The binder covers a surface of an arginase family protein from Kribbella sancticallisti made up of a β-strand, the C-terminal helix and the loops around them. In the starting model, the first strand of this minibinder pairs with the target's strand, while the binder's helix lies against the target's helix.

Target sequence: DVRALAGDVPLVEPGDVLVLGDADGPRRQLAGAAEASIAIPDARVFDASAIRAAGVEMVADRMAALIERENMPFWLHLDIDVVDGSVMPAVSFPVSGGLDWGELDVLLRPIGRDHRLAGVSLAGLNVDRDPGREYTAQVAEVLTSLLA

Starting binder sequence: PDRIIKLIFLAKDGSVRVYTLRLRDDGGLSLYPDDDDNGDPRSIPPPGDDDVDAEETLFRIAREILRNLRERR

Predicted complex (target, then binder):
């Protein structure tokens, strides 16, 4: 079964997923049962380390270029632990050298405006580490920007 | 067209729980689990401890999104 993180929505081919953050979850899900040959290529994965090495603006340009070159519906998988652990501690596995909220907005704003975006998945939020729910509210702001 | 967000949580039993937030064309927001119970947006499975926390978070996120969208109007 070749399903791309999609319950009641049209299927997106596994190669049509962009990842911000950790790709292990989506790769395992997409490589599931019958079609183990399917994988999200490294060129579609932008974890915190890659973003720090290339710079936020360069990664934004690379994502835009990839979207334009492929010119197909795509899905965004956002692991919120791409945000630095000192900025977003409400995750199970905080990351050093991650983004701040403004840097994330730079990456997400063009994606949310792109008509080819078929949908978004968000992972990584750990509510047990968010007693005041302020980081849940931040996540809601991020999701709002992708819906606008 | 409707805009779709999937919220993905890891349950204590190691399974993945997926919930859908759908922003409908009328400006409303539908919220439902993905376990294929005929697409009923109000279907809520029997809770485990992890499921209850995930659903609380889900409702809070949905409420905050609606509030934010109203403020942008």

All structures and binding changes here are computed predictions, not experimental observations. Each mutant is built on the best design so far, called the parent sequence, and is compared with it.

## Mutant 1: K6R

K6R is predicted to destabilize the complex. K6, on the binder's first strand, makes backbone hydrogen bonds with target V120 and L122 and packs against W75 and S121. Arginine keeps the charge, so its broader guanidinium group may be the difficulty, but the mutant has no reliable pose in which to check.

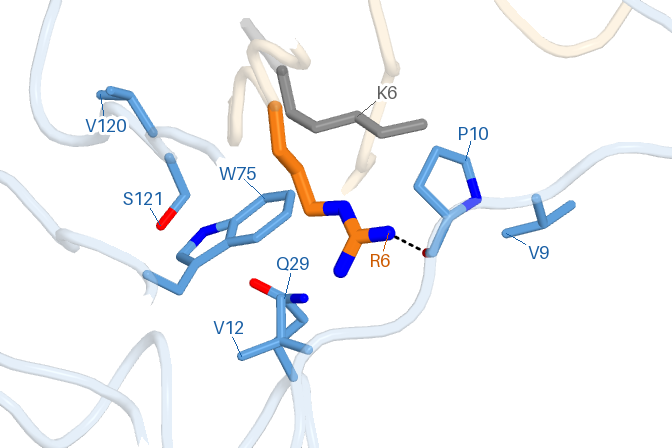
K6R near target W75, V120 and S121, with the old side chain in gray, the new one in orange and target residues in blue. Throughout, dashed lines are the polar contacts of just the one model drawn; the text goes by what most predictions agree on, which may be fewer bonds.

## Mutant 2: N68H

N68H ranks worse than the parent sequence. N68 sits on the binder's helix, hydrogen bonding to target E141 and T144 and resting against T144. The mutant cannot be placed with confidence. One possibility is that a rigid imidazole ring fits poorly where the two helices meet.

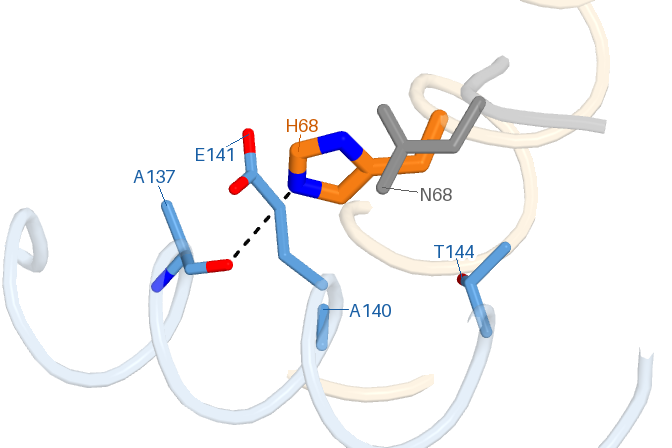
N68H with target A140, E141 and T144.

## Mutant 3: I61V

With I61V, predicted affinity decreases. Binder I61 packs against T136 and A140 on the target's helix. Valine is also β-branched and hydrophobic but is one carbon shorter, so it may fill that space less well. Its actual contacts are unknown because the modelled pose is uncertain.

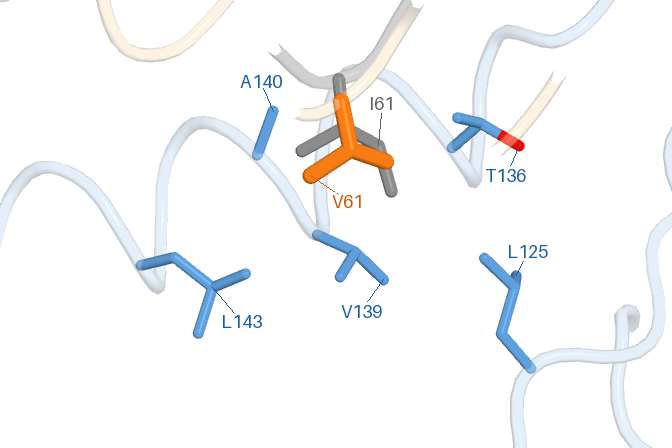
I61V with target T136, V139, A140 and L143.

## Mutant 4: R22D/R72G

R22D/R72G is a far poorer predicted binder. R22, on the binder's second strand, only grazes target V9, whereas R72, at the end of the binder's helix, leans on target T144. Glycine removes that side chain and tends to fray helices, and the pair also makes the binder more negative. With both changes made together and no dependable pose, neither can be singled out.

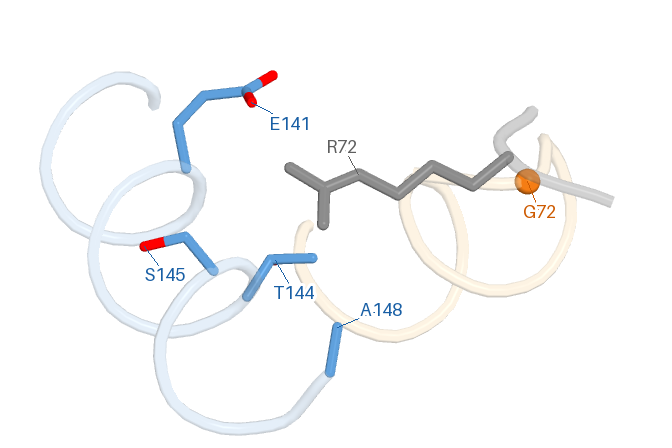
R72G with target E141, T144 and A148.

## Mutant 5: I8D

I8D ranks worse. Binder I8 continues the strand pairing through a backbone hydrogen bond with target L122, and its side chain lies against A123. Aspartate is a poor strand former and is costly to shield from water. Either could explain the result, though the model leaves the mutant's position unresolved.

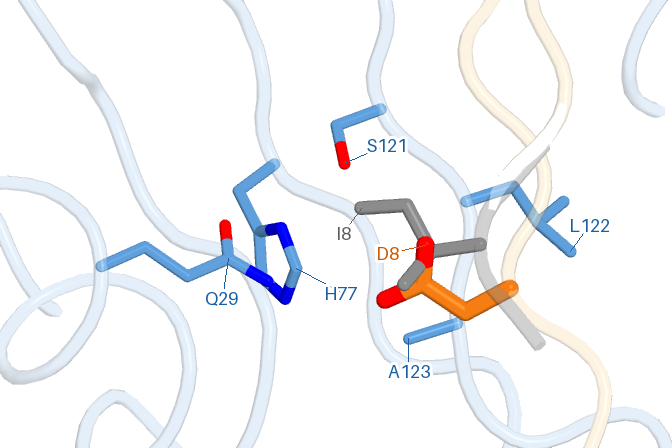
I8D with target H77, S121, L122 and A123.

## Mutant 6: R3Q/R72T

Predicted affinity decreases sharply for R3Q/R72T. R3, at the start of the binder's first strand, hydrogen bonds to the backbone of target G112 and L146 and packs on L147, while binder R72 contacts target T144. No trustworthy pose emerges, and the two effects cannot be separated. Still, both mutants that replace R72 fare badly, which hints that its long side chain is useful.

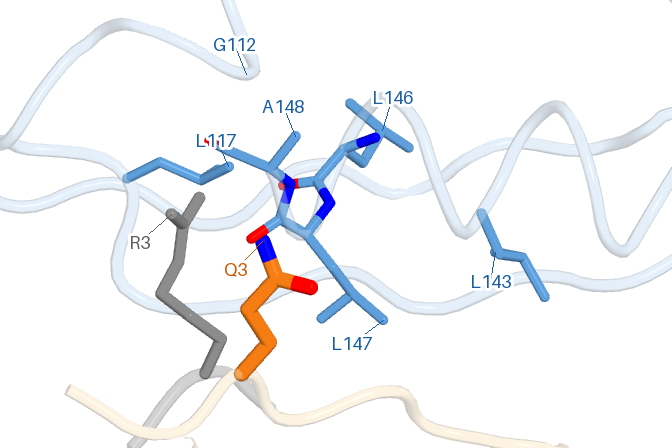
R3Q laid onto the parent's pose, with target G112, L146, L147 and A148.

## Mutant 7: R3K

R3K leaves predicted affinity about the same. Lysine keeps the packing against target L147 but loses arginine's hydrogen bonds to the backbone of G112 and L146. Those bonds therefore seem dispensable, and the contact with L147 may matter more. The parent sequence stays as it is.

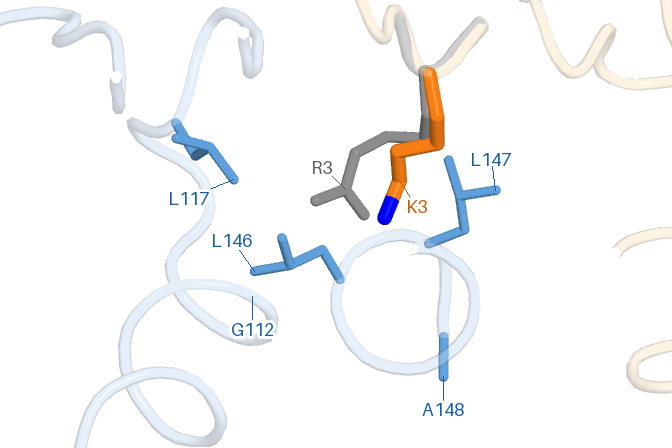
R3K with target G112, L146 and L147.

## Mutant 8: E64P

E64P is predicted to destabilize the complex. E64 lies within the binder's helix and touches target A140. Proline has no backbone NH to donate and usually kinks a helix, so it probably disturbs the neighboring interface residues too. There is no confident model of the mutant to confirm this.

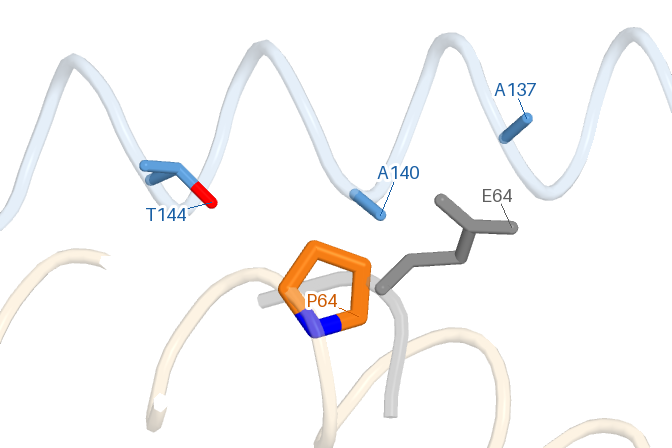
E64P with target A137, A140 and T144.

## Mutant 9: L23V/I61L

L23V/I61L is a poorer predicted binder. L23 reaches from the binder's second strand to target L147, and I61 meets target T136 and A140. Valine shortens the first side chain, and leucine moves the branch point of the second. The pose is uncertain and either could be responsible, but together with I61V this suggests that shape matters here as well as hydrophobicity.

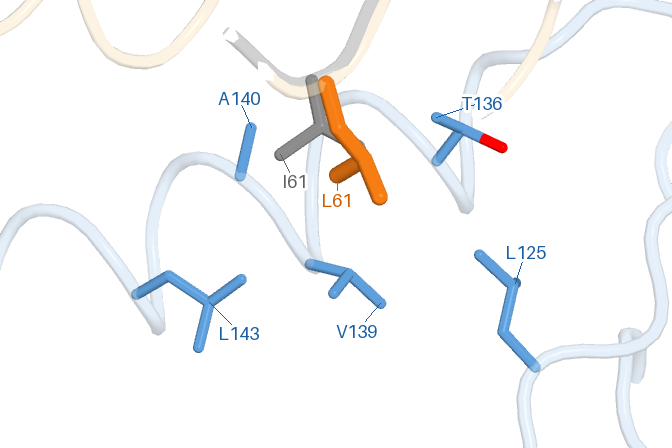
I61L with target T136, V139, A140 and L143.

## Mutant 10: I8F

I8F ranks below the parent sequence. It puts an aromatic ring where binder I8 packs on target A123, and the mutant gives no reliable pose. Phenylalanine is hydrophobic and comfortable in strands, so its bulk is the likelier problem. Since aspartate also ranks worse, the site seems to prefer a medium-sized aliphatic side chain.

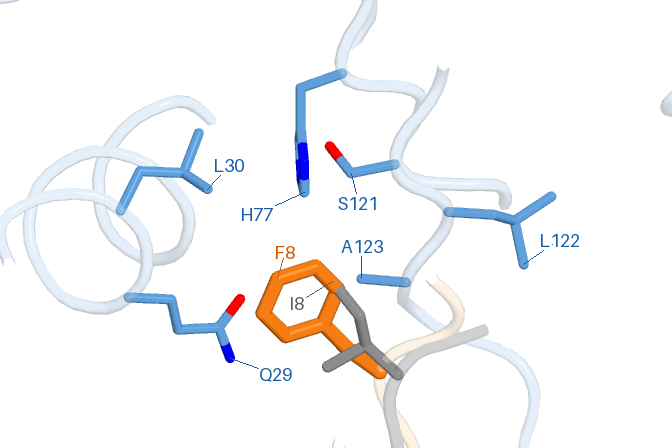
I8F with target Q29, H77, L122 and A123.

## Mutant 11: L10E/N68L

L10E/N68L is predicted to stabilize the complex. Position 10, on the binder's first strand, has no persistent target contact as either leucine or glutamate. Binder L68 gives up asparagine's hydrogen bonds to target E141 and T144 and packs against both instead.

Leucine favors helices and can cover the nonpolar parts of these side chains, perhaps more snugly than histidine. That makes N68L a plausible source of the gain, but it is not tested apart from L10E. Both substitutions enter the parent sequence.

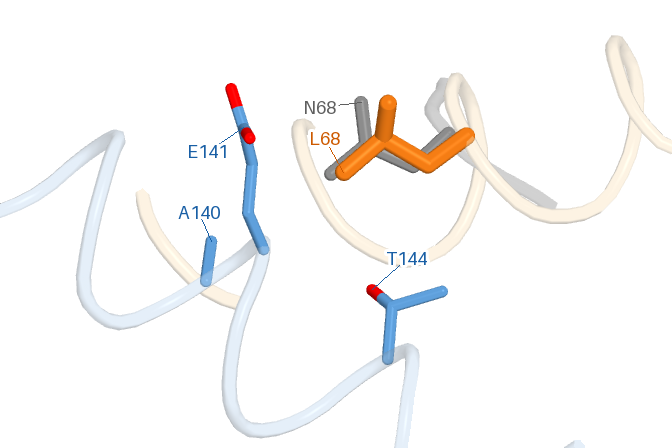
N68L with target A140, E141 and T144.

## Mutant 12: R3E/R60M

R3E/R60M ranks far worse than the new parent sequence. Binder R3 hydrogen bonds to the backbone of target G112 and packs on L147. R60, on the binder's helix, packs against target R133 and T136 despite sharing the charge of R133.

Methionine would remove that repulsion but may sacrifice packing, and glutamate at position 3 brings a negative charge toward backbone carbonyls. The mutant has no well-defined pose, and the loss cannot be assigned to either substitution.

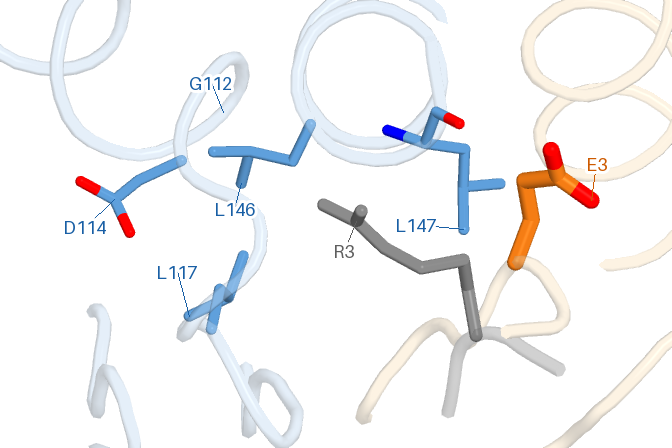
R3E laid onto the parent's pose, with target G112, D114, L146 and L147.

## Mutant 13: I4Y/L7E

I4Y/L7E is predicted to destabilize the complex substantially. Both positions are on the binder's pairing strand, where I4 makes a backbone hydrogen bond with target V120 and L7 packs against target L122. Forcing a carboxylate into that hydrophobic contact is a likely cost, although the larger tyrosine could contribute. The mutant's placement is too uncertain to tell.

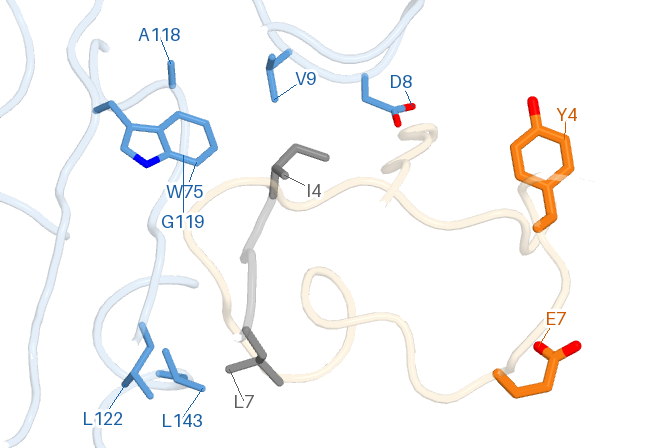
I4Y/L7E laid onto the parent's pose, with target V9, W75, L122 and L143.

## Mutant 14: A62K

Predicted affinity increases with A62K. Neither alanine nor lysine at this position on the binder's helix contacts the target consistently. The pose shifts, however, and binder F9 now packs against target V127. The effect appears indirect, and the contacts do not show how lysine brings it about. A62K is carried forward.

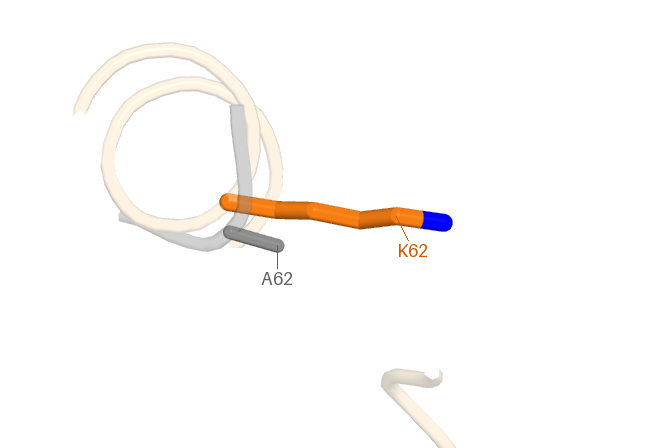
A62K, with no target residue close enough to be drawn.

## Mutant 15: K6R

K6R, now on the parent sequence carrying L10E/A62K/N68L, is a much poorer predicted binder. Binder R6 keeps the backbone hydrogen bonds with target V120 and L122 and the packing on W75 and S121, and it adds a contact with L11 and a salt bridge with E13. Binder I8 also picks up target L11, and binder F9 picks up target L125.

These contacts do not explain the loss. Accommodating arginine may carry a cost they do not reveal, which would fit its poor showing in both backgrounds. A new salt bridge is no guarantee of a better design.

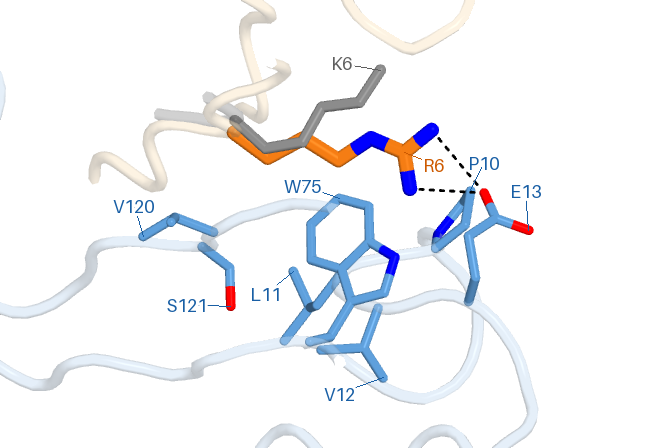
K6R with target L11, E13, W75 and S121.

## Mutant 16: R3Q

R3Q on its own ranks better and joins the parent sequence. In the parent, binder R3 hydrogen bonds to the backbone of target G112, L146 and L147 and packs on L147. Q3 instead packs on both L147 and A148 and hydrogen bonds to the backbone of A148. Binder R72 leaves target T144 to hydrogen bond with the backbone of L147 and A148, while binder I65 loses its contact with L147.

The gain may come from Q3 and R72 holding the target's C-terminal end together. If so, the poor result for R3Q/R72T could reflect the missing arginine at position 72, although that mutant also has a different background.

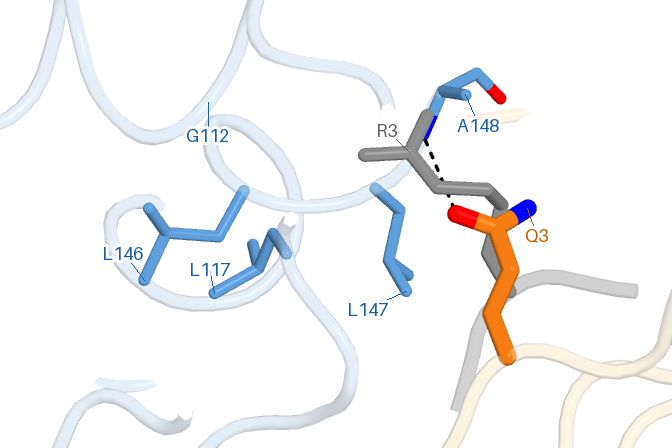
R3Q with target G112, L146, L147 and A148.

## What the predictions favor

The best design is R3Q/L10E/A62K/N68L, which ranks far better than the starting binder and has a confidently predicted interface.

Final binder sequence: PDQIIKLIFEAKDGSVRVYTLRLRDDGGLSLYPDDDDNGDPRSIPPPGDDDVDAEETLFRIKREILRLLRERR

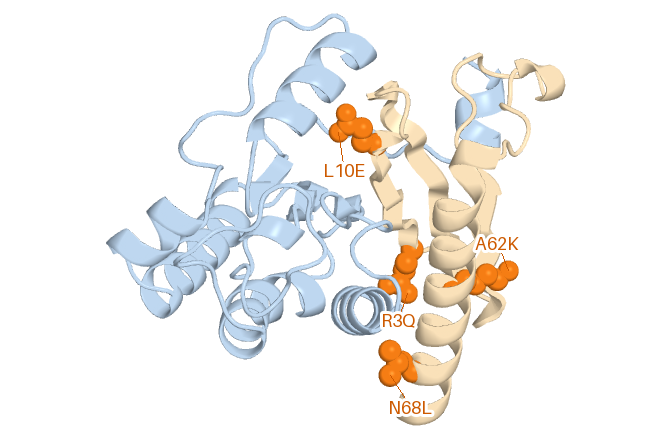
The final complex, with the target in pale blue, the binder in pale orange and the side chains that differ from the start as orange spheres.

The predictions favor a binder strand that pairs with target V120 and L122 through the backbone of I4, K6 and I8. Along it, they prefer lysine over arginine at position 6, next to target W75 and S121, and isoleucine over aspartate or phenylalanine at position 8, against target A123. The other packing side chains in this region are hydrophobic: binder L7 meets target L122, F9 meets L125 and V127, I5 meets L143 and L147, and L23 meets L147.

Against the target's helix, the favored face is largely aliphatic, with binder I61 on T136, I65 on A140 and L143, L68 on E141 and T144, and L69 on T144. At the target's C-terminus, glutamine at binder position 3 and arginine at 72 supply backbone hydrogen bonds. Binder D53 and E56 form salt bridges with target R133. Like charges remain between binder D53 and target D128, and between binder R60 and target R133, but no mutant isolates their cost.

The predictions argue against proline in the binder's helix, histidine at 68, valine at 61 and acidic residues at the strand's hydrophobic contacts. Replacing R72 also looks unfavorable, though the evidence for that, as for L7, comes only from double mutants. Positions away from the interface deserve attention too, since lysine at 62 improves predicted binding without a steady target contact of its own.